# Editing an antibody Fv against a Lactococcus DUF722 protein

The target is a DUF722 domain-containing protein from Lactococcus.

Target sequence: MVDPLDELMSDYITGMLEVKINYIKKTNTSIKNEHMLENNRDYQKKCVQKEVLDGMMVSIENLLIKQIIIARFKYHLTWVNVGKRVCVEESTARKQYVKFKKELRKNLTTPLNEE

Starting Fv, heavy chain (HC) and light chain (LC), each numbered sequentially: VH: EVQLVQSGAEVKKPGSSVKVSCKASGGTLSNSAISWVRQAPGQGLEWMGGINLILGTINYAQKFQGRVTITADESTSTAYMELSSLRSEDTAVYYCARYVFTDTGSYPDSWGQGTLVTVSS VL: NFMLTQPHSVSESPGKTVTISCTRSSGRYGSYYMYWYQQRPGSAPTTVIYRDDKRPSGVPDRFSGSIDSSSNSASLTISGLKTEDEADYYCQSVNIASLYEVFGGGTKLTVL

The predicted pose of the binder on its target:
């Protein structure tokens, strides 16, 4: 699967997104480089993406989707084994994650639903 | 220190349009996000719309959809808000605000001085 | 599609603590965070709290923000109240990616 959102989720849940942000920051932390961070599109985009995901993960009331994301991306389980770990059918685990990705895409590109 | 300098006060007739500029001084708007907020006399703050140049998105409050256009010219470090079909209730101070995006969080770190637009017959 | 409700005014004496509430009419959606702004007469607003409870550089630590998820509300608390804190205060919910924003109606703080 080469969905950019899957790569983003993997980077986020493993801590690699934060590592990538900190690396850019460290290589640009001299007094002169603070202005280079302001002009570094990759840094700013990653910061926005992390902040969006931080808010979504905190606002999740259903623990099942949190467990699915952790099992899939932090523990690198296959979808079959994600289902076994969280005690649901594989298709249910996939469906929950597809729903989460749809919300993530909305939060990165569009305003709230009208309703 | 980046400062946002807005265009001067304007007096407009109903049915006309106004275009307010917001120029970054001592810096640039490249890879920035600009929010437009207005305040009618004696009233609270009201969001009109925003442009996020990092993600390439432009969004408008539903109340202003169809009457407001937000643009930016990165080469001159200037953002613009144009409001058409002006009414007397559009009399307000119009503010621009620039967001910073950092690893500790994002917020408006700079506000323009405000532009008074008076709509009168 | 939600509203933020603030008290119209609050007052308190210098040196005391004041809390300004901000209640959201419906549940949170996605990555919306609570922000607080101070506006003195004739001036543009300034950010005093962002991302629920964080302070921009230069904002005194006597300003604090908090969230109560059970009541779907946020609070701005100002301790050690000073006369220069007399201003209008606005809460805001914002999505930093879309820049979609909702403001509360504002609270006038009077320092007696």
């Amino acid at each position: 699967m080469v969905d950019p959102l899957d790569e983003l989720m993997s980077d986020y849940i493993t801590g690699m997104l934060e590592v990538k942000i900190n690396y850019i920051k460290k290589t640009n932390t001299s007094i002169k480089n603070e202005h280079m961070l302001e002009n570094n599109r990759d840094y700013q985009k990653k910061c926005v993406q992390k902040e969006v995901l931080d808010g979504m993960m905190v606002s999740i009331e259903n623990l099942l989707i949190k467990q699915i994301i952790i099992a899939r991306f932090k523990y690198h389980l296959t979808w079959v084994n994600v289902g076994k770990r969280v005690c649901v059918e594989e298709s249910t685990a996939r469906k929950q994650y597809v729903k989460f990705k749809k919300e993530l895409r909305k939060n990165l590109t569009t305003p709230l639903n009208e309703e | 220190e980046v400062q946002l300098v807005q265009s001067g006060a304007e007096v407009k007739k109903p049915g006309s349009s106004v275009k307010v500029s917001c120029k970054a001084s001592g810096g640039t708007l490249s890879n920035s996000a600009i929010s437009w907020v207005r305040q009618a006399p004696g009233q609270g703050l009201e969001w009109m719309g925003g442009i996020n140049l990092i993600l390439g998105t432009i969004n408008y409050a539903q109340k202003f959809q169809g009457r407001v256009t937000i643009t930016a010219d990165e080469s001159t470090s200037t953002a613009y808000m144009e409001l058409s079909s002006l009414r007397s209730e559009d009399t307000a101070v119009y503010y621009c605000a620039r967001y910073v995006f950092t690893d500790t969080g994002s917020y408006p770190d700079s506000w323009g001085q405000g532009t008074l637009v008076t709509v009168s017959s | 599609n939600f509203m933020l409700t603030q008290p119209h005014s609050v007052s308190e004496s210098p040196g005391k603590t004041v809390t300004i509430s901000c209640t959201r009419s419906s549940g949170r959606y996605g990555s919306y965070y609570m922000y607080w702004y101070q506006q003195r007469p004739g001036s543009a607003p300034t950010t005093v709290i962002y991302r629920d409870d964080k302070r921009p550089s230069g904002v005194p630590d006597r300003f604090s923000g908090s969230i109560d998820s059970s009541s779907n509300s946020a609070s701005l608390t100002i301790s050690g109240l000073k006369t220069e804190d007399e201003a209008d205060y606005y809460c805001q919910s914002v999505n930093i990616a879309s820049l979609y924003e909702v403001f509360g109606g504002g609270t006038k703080l009077t320092v007696l």

The structures and binding effects described here may be plausible, but all are computed predictions and none has been measured.

## The H3 and L3 loops

Trial 1 combines HC F101L with LC S98F and scores far below the starting design, which remains the parent sequence. HC Phe101, in CDR-H3, rests against target Gln44 and Val48, a helical turn apart, while LC Ser98 in CDR-L3 only grazes target Thr110 and Pro111. The variant cannot be placed reliably on the target. Leucine may cover the helix less well than a flat ring, or the new phenylalanine may crowd the target's C-terminal tail, but the two effects cannot be separated.

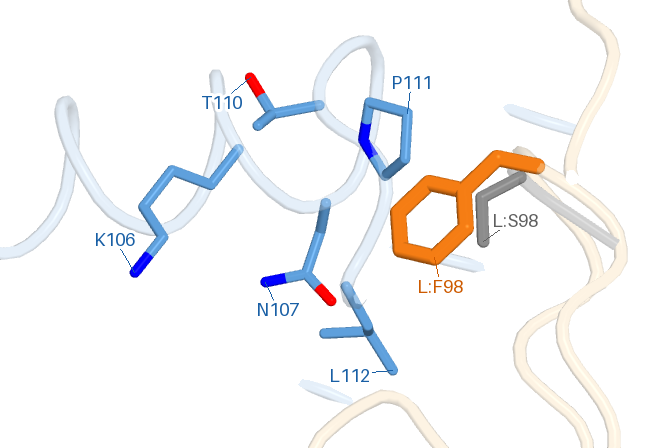
LC S98F beside target Lys106, Asn107 and Thr110 to Leu112, with the old side chain gray, the new one orange and the target's residues blue. Dashes in these pictures mark polar contacts in a single prediction; only those that persist from model to model count as bonds in the text.

## Around H1 and H2

With HC I58L, trial 2 scores about level with the parent sequence, and the edit is not kept. This CDR-H2 isoleucine has no persistent target contact, and leucine merely brushes target Pro111. Nearby, HC Leu55 picks up target Val48 without evident benefit.

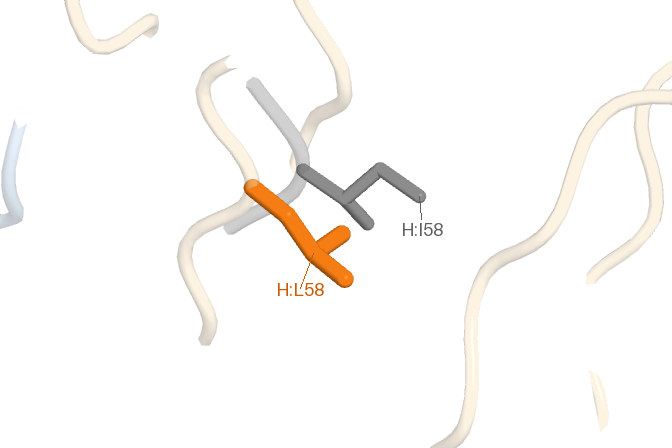
HC I58L, with no target residue close enough to be drawn.

Trial 3, HC S30N, also comes out roughly even, so the parent sequence stands. Serine and asparagine both just reach target Glu38 from CDR-H1. Exchanging small polar side chains at the rim seems to matter little.

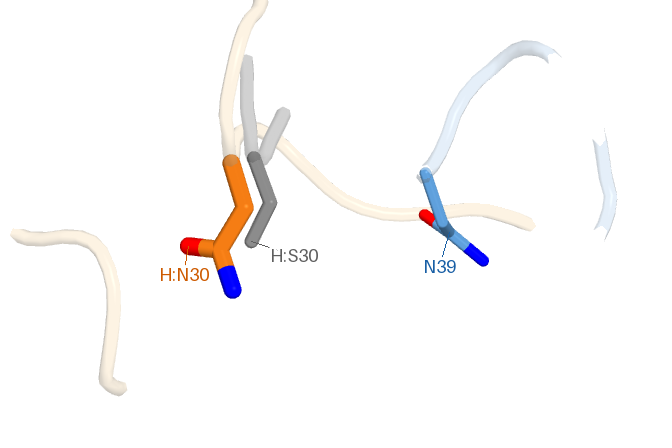
HC S30N near target Asn39.

HC N31H and HC N59F put trial 4 below the parent sequence, and both are dropped. HC Asn31 in CDR-H1 hydrogen-bonds to the backbone of target Asn39 and to target Arg41, against which it also packs. HC Asn59 in CDR-H2 lies against target Pro111. The variant has no dependable pose, so I can only suggest that histidine fails to reproduce the amide's bonding geometry, or that phenylalanine is too bulky beside the proline.

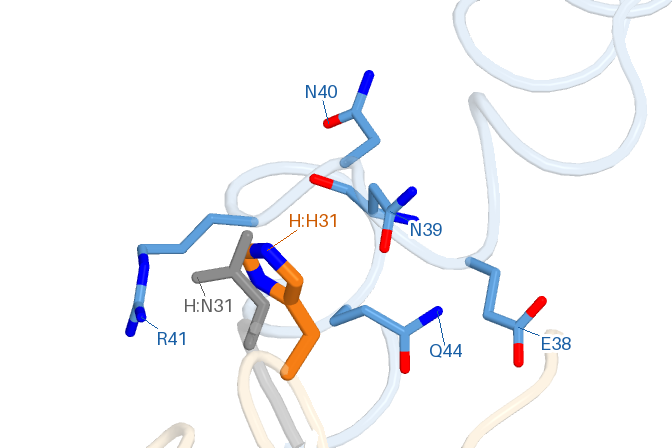
HC N31H with target Glu38 to Arg41 and Gln44.

## The loops around target Glu51

Trial 5 makes HC S30T, HC S106N and LC S31F, and scores far below the parent sequence, which is retained. HC Ser30 is peripheral, but HC Ser106 in CDR-H3 hydrogen-bonds to target Glu51 through both backbone and hydroxyl, a compact way to hold a carboxylate. LC Ser31 in CDR-L1 sits against target Val52. No convincing complex emerges after the edits. Enlarging either of these last two serines could plausibly disturb the fit against the helix.

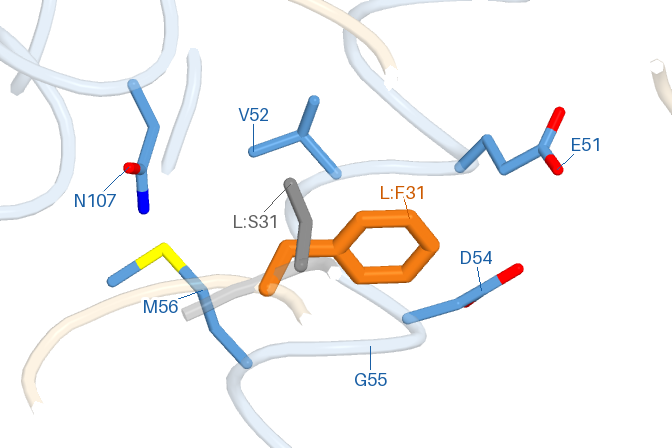
LC S31F among target Glu51, Val52, Asp54, Gly55, Met56 and Asn107.

In trial 6, LC Y32F and LC Y33F score above the parent sequence and are carried forward. Each removes a hydroxyl from CDR-L1. LC Tyr32 packs against target Leu112, whereas its replacement only skims target Gly55. LC Tyr33 hydrogen-bonds to the backbone of target Glu51 and Gly55. Phenylalanine gives up those bonds, keeps the packing on both residues and extends it to target Asp54. Meanwhile, LC Tyr35 gains a hydrogen bond to target Glu51.

Backbone groups in a helix usually have hydrogen-bond partners already, so the lost bonds may be worth less than a well-seated ring. Neither edit is tested alone, however.

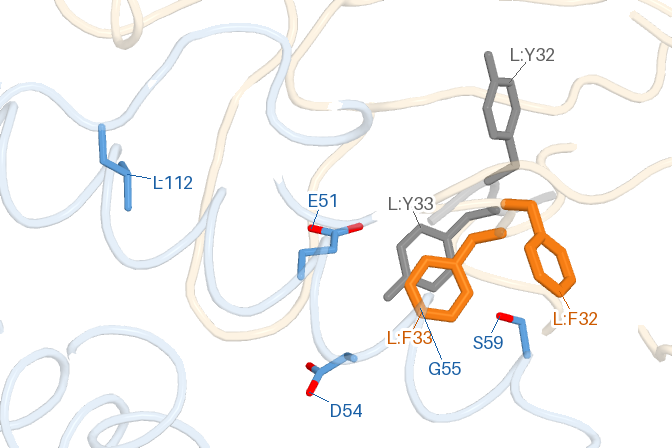
LC Y32F and LC Y33F with target Glu51, Asp54, Gly55, Ser59 and Leu112.

Trial 7 brings together HC D103S, LC P56A and LC I96L, and lands far below the new parent sequence. HC Asp103 in CDR-H3 forms a salt bridge with target Lys25 and hydrogen-bonds to target Tyr43 through backbone and side chain. LC Ile96 in CDR-L3 packs against target Val48 and Glu51, while LC Pro56 in CDR-L2 has no lasting contact. The edits remove a charge, move a side-chain branch and loosen a backbone all at once. With no trustworthy pose, the contacts cannot assign blame, and the combination is discarded.

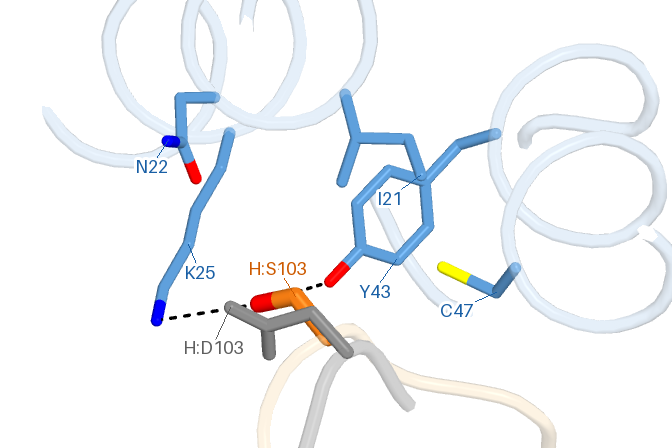
HC D103S with target Ile21, Asn22, Lys25, Tyr43 and Cys47.

LC S31D, LC I96N and LC S98N leave trial 8 far below the parent sequence too, and none is kept. Beforehand, LC Ser31 lightly touches target Val52 and Asn107, and LC Ser98 has no steady partner. The variant's placement is uncertain, but two explanations are reasonable. LC Asn96 would offer a polar amide to hydrophobic target Val48, and LC Asp31 would bring negative charge toward an already acidic surface.

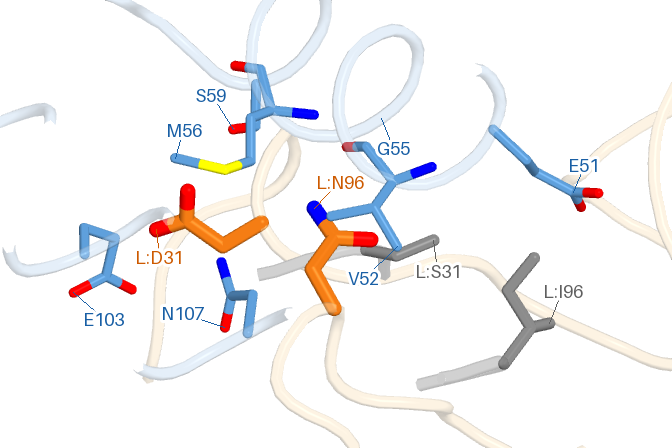
LC S31D and LC I96N laid onto the parent sequence's pose, near target Glu51, Val52, Gly55, Glu103 and Asn107.

## The rims at target Asn39 and Asn107

Trial 9 pairs HC T28R with LC N95S and scores below the parent sequence, which stays in place. In CDR-H1, arginine grazes target Asn39 just as threonine does. In CDR-L3, LC Asn95 hydrogen-bonds to the backbone of target Asn107, and the shorter serine loses contact. A salt bridge from LC Arg28 to target Glu61 also disappears, as does the bond from LC Tyr35 to target Glu51. Serine's shorter reach is the simplest explanation, though the new arginine may contribute.

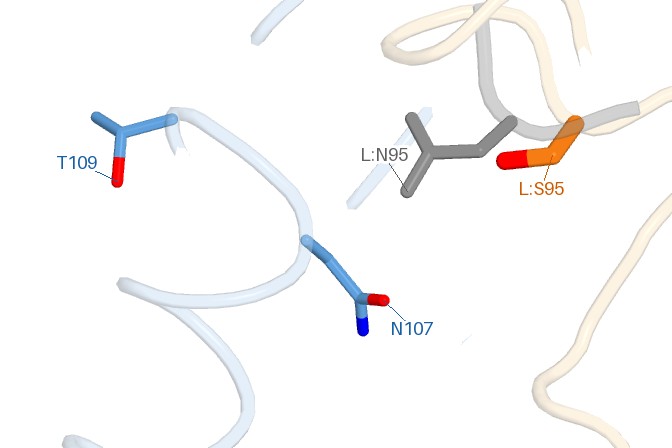
LC N95S beside target Asn107 and Thr109.

## H2 and H3 along the target's central helix

HC P53 replaces leucine in trial 10, and this single edit, HC L53P, scores above the parent sequence and is adopted. Both residues hydrogen-bond to target Arg41 through their backbone. Elsewhere, HC Asn31 loses its bond to target Asn39, and LC Arg28 its salt bridge to target Glu61, so the contacts do not explain the gain. Proline restricts backbone rotation and may hold CDR-H2 in a suitable shape.

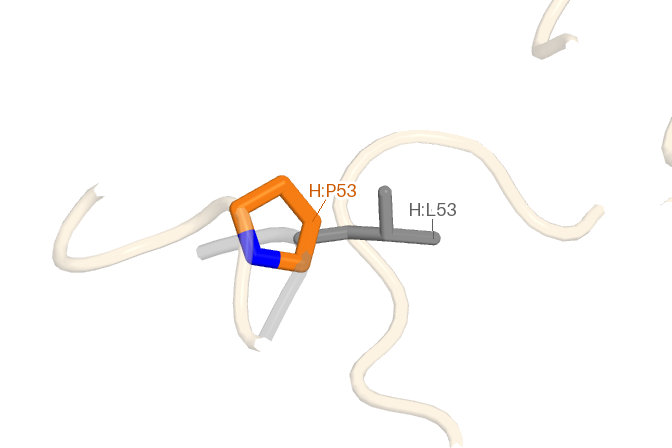
HC L53P, with no target residue near enough to be shown.

Trial 11, with HC L55F, HC V100R and LC I96L, scores above the parent sequence and replaces it. HC Leu55 in CDR-H2 touches target Lys45 and Val48. Phenylalanine keeps both and adds target Gln49 and Leu108, spanning two helical segments. HC position 100 in CDR-H3 has no steady contact as either valine or arginine. LC Leu96 retains target Glu51 but lets go of Val48. In addition, LC Asn1 and LC Arg51 gain packing against target Glu114 and Asp54, respectively.

A broad ring covering a largely nonpolar patch is an attractive explanation, although the credit belongs to the edits as a set. LC I96L, also present in trial 7, is evidently tolerated here.

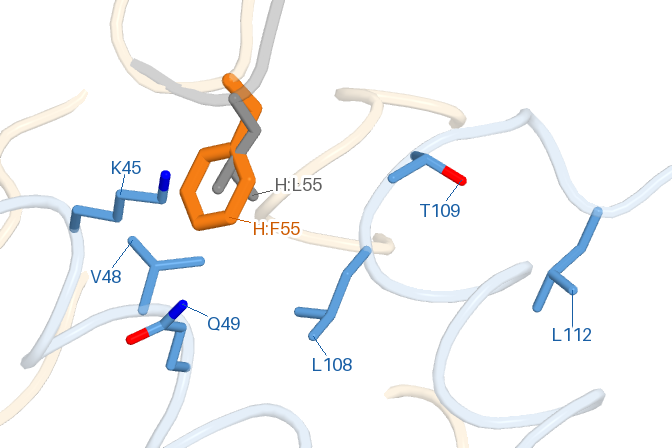
HC L55F with target Lys45, Val48, Gln49, Leu108, Thr109 and Leu112.

HC F55N and HC F101H take trial 12 far below the parent sequence, so both phenylalanines stay. Their rings share target Val48 and between them cover target Gln44, Lys45, Gln49 and Leu108. The polar replacements yield no reliable complex. As in trial 1, the result fits a need for large hydrophobic rings here, without isolating either position.

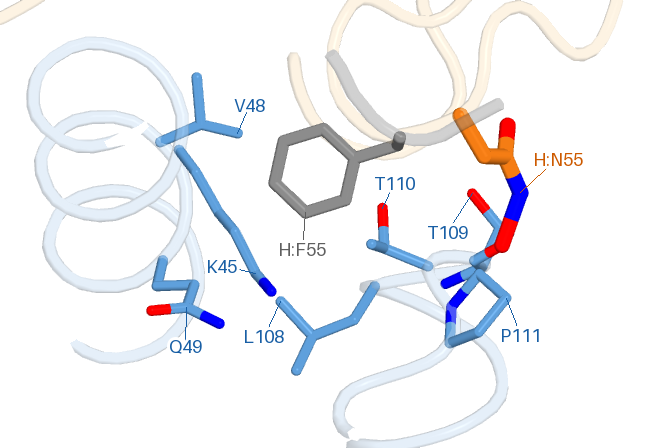
HC F55N near target Lys45, Val48, Gln49 and Leu108 to Pro111.

Trial 13 makes HC G56D alone and scores on a par with the parent sequence, which is unchanged. The CDR-H2 glycine has no regular partner, whereas aspartate forms a salt bridge with target Arg41. HC Arg100 also pairs with target Glu38, but LC Asn1 loses target Glu114 and LC Asn95 loses its bond to target Asn107. Those losses may offset the gains, and exposed salt bridges often add little because water already solvates both charges well.

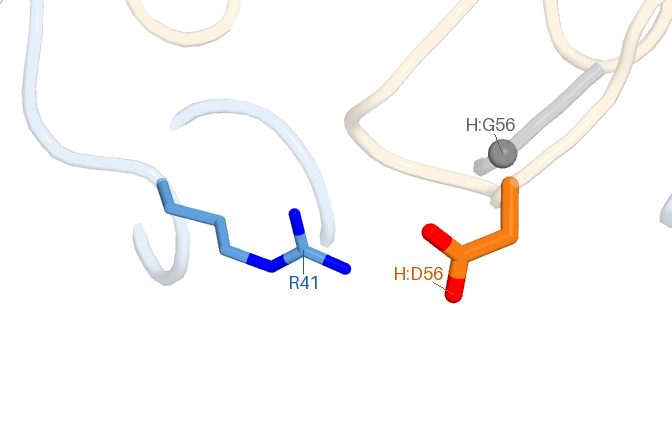
HC G56D beside target Arg41.

Trial 14 combines HC G56D, HC D103S and LC G30L, scoring above the parent sequence, and all are kept. HC Asp56 again pairs with target Arg41. HC Ser103 trades the aspartate's salt bridge to target Lys25 for a hydrogen bond, and holds target Tyr43 only through its own backbone. In CDR-L1, LC Gly30 skims target Gly55, Met56 and Ser59, whereas leucine settles against target Leu112, a natural hydrophobic partner.

The pose shifts as well. HC Asn31 gains hydrogen bonds to target Asn39 and Gln44, and LC Arg28 pairs with target Glu103. LC Asn1, Phe32 and Arg51 lose packing on target Glu114, Leu112 and Asp54, respectively. Since HC G56D alone is neutral, the gain probably needs at least one of its companions. HC D103S, like LC I96L, is acceptable in this setting, so trial 7 may reflect LC P56A or that particular combination and background.

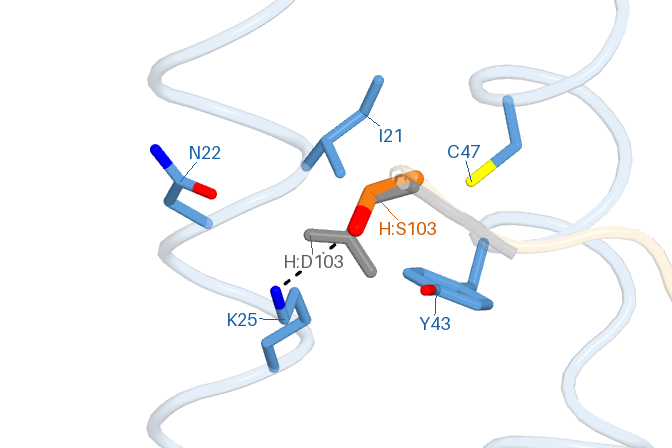
HC D103S among target Ile21, Asn22, Lys25, Tyr43 and Cys47.

## The whole interface

The trial 14 design is the best overall and scores far above the start, although its predicted interface is only moderately confident. It carries HC L53P, L55F, G56D, V100R and D103S, with LC G30L, Y32F, Y33F and I96L.

Final sequence: VH: EVQLVQSGAEVKKPGSSVKVSCKASGGTLSNSAISWVRQAPGQGLEWMGGINPIFDTINYAQKFQGRVTITADESTSTAYMELSSLRSEDTAVYYCARYRFTSTGSYPDSWGQGTLVTVSS VL: NFMLTQPHSVSESPGKTVTISCTRSSGRYLSFFMYWYQQRPGSAPTTVIYRDDKRPSGVPDRFSGSIDSSSNSASLTISGLKTEDEADYYCQSVNLASLYEVFGGGTKLTVL

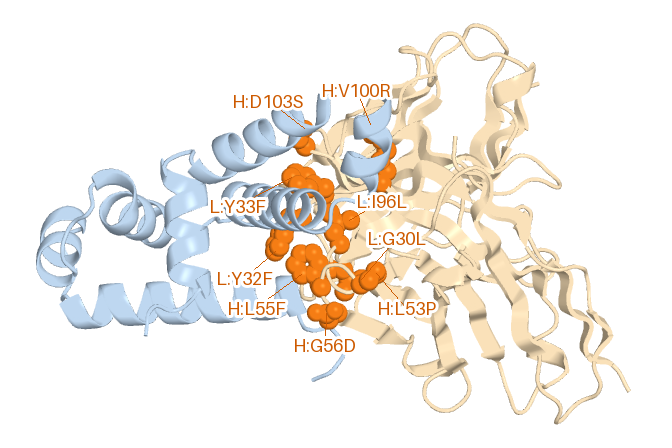
The final complex, with the target pale blue, the binder pale orange and side chains that differ from the start shown as orange spheres.

The predictions favor aromatic cover along the target's central helix: HC Phe55 and Phe101 around target Val48, and LC Phe32 and Phe33 around target Gly55. Between these patches, target Glu51 takes hydrogen bonds from HC Ser106 and LC Tyr35, with an aliphatic residue at LC 96 alongside. Proline is favored at HC 53. At the edges, the favored design keeps amides at HC 31 and LC 95 to reach the target's backbone, a small hydrogen-bonding residue at HC 103, and LC Leu30 against the target's tail.

The predictions disfavor smaller or more polar replacements for the hydrophobic residues around target Val48, larger residues at HC 106 or LC 31, and a shorter one at LC 95, though each warning comes from combined edits. They give little reason to expect tighter binding from an added surface salt bridge alone.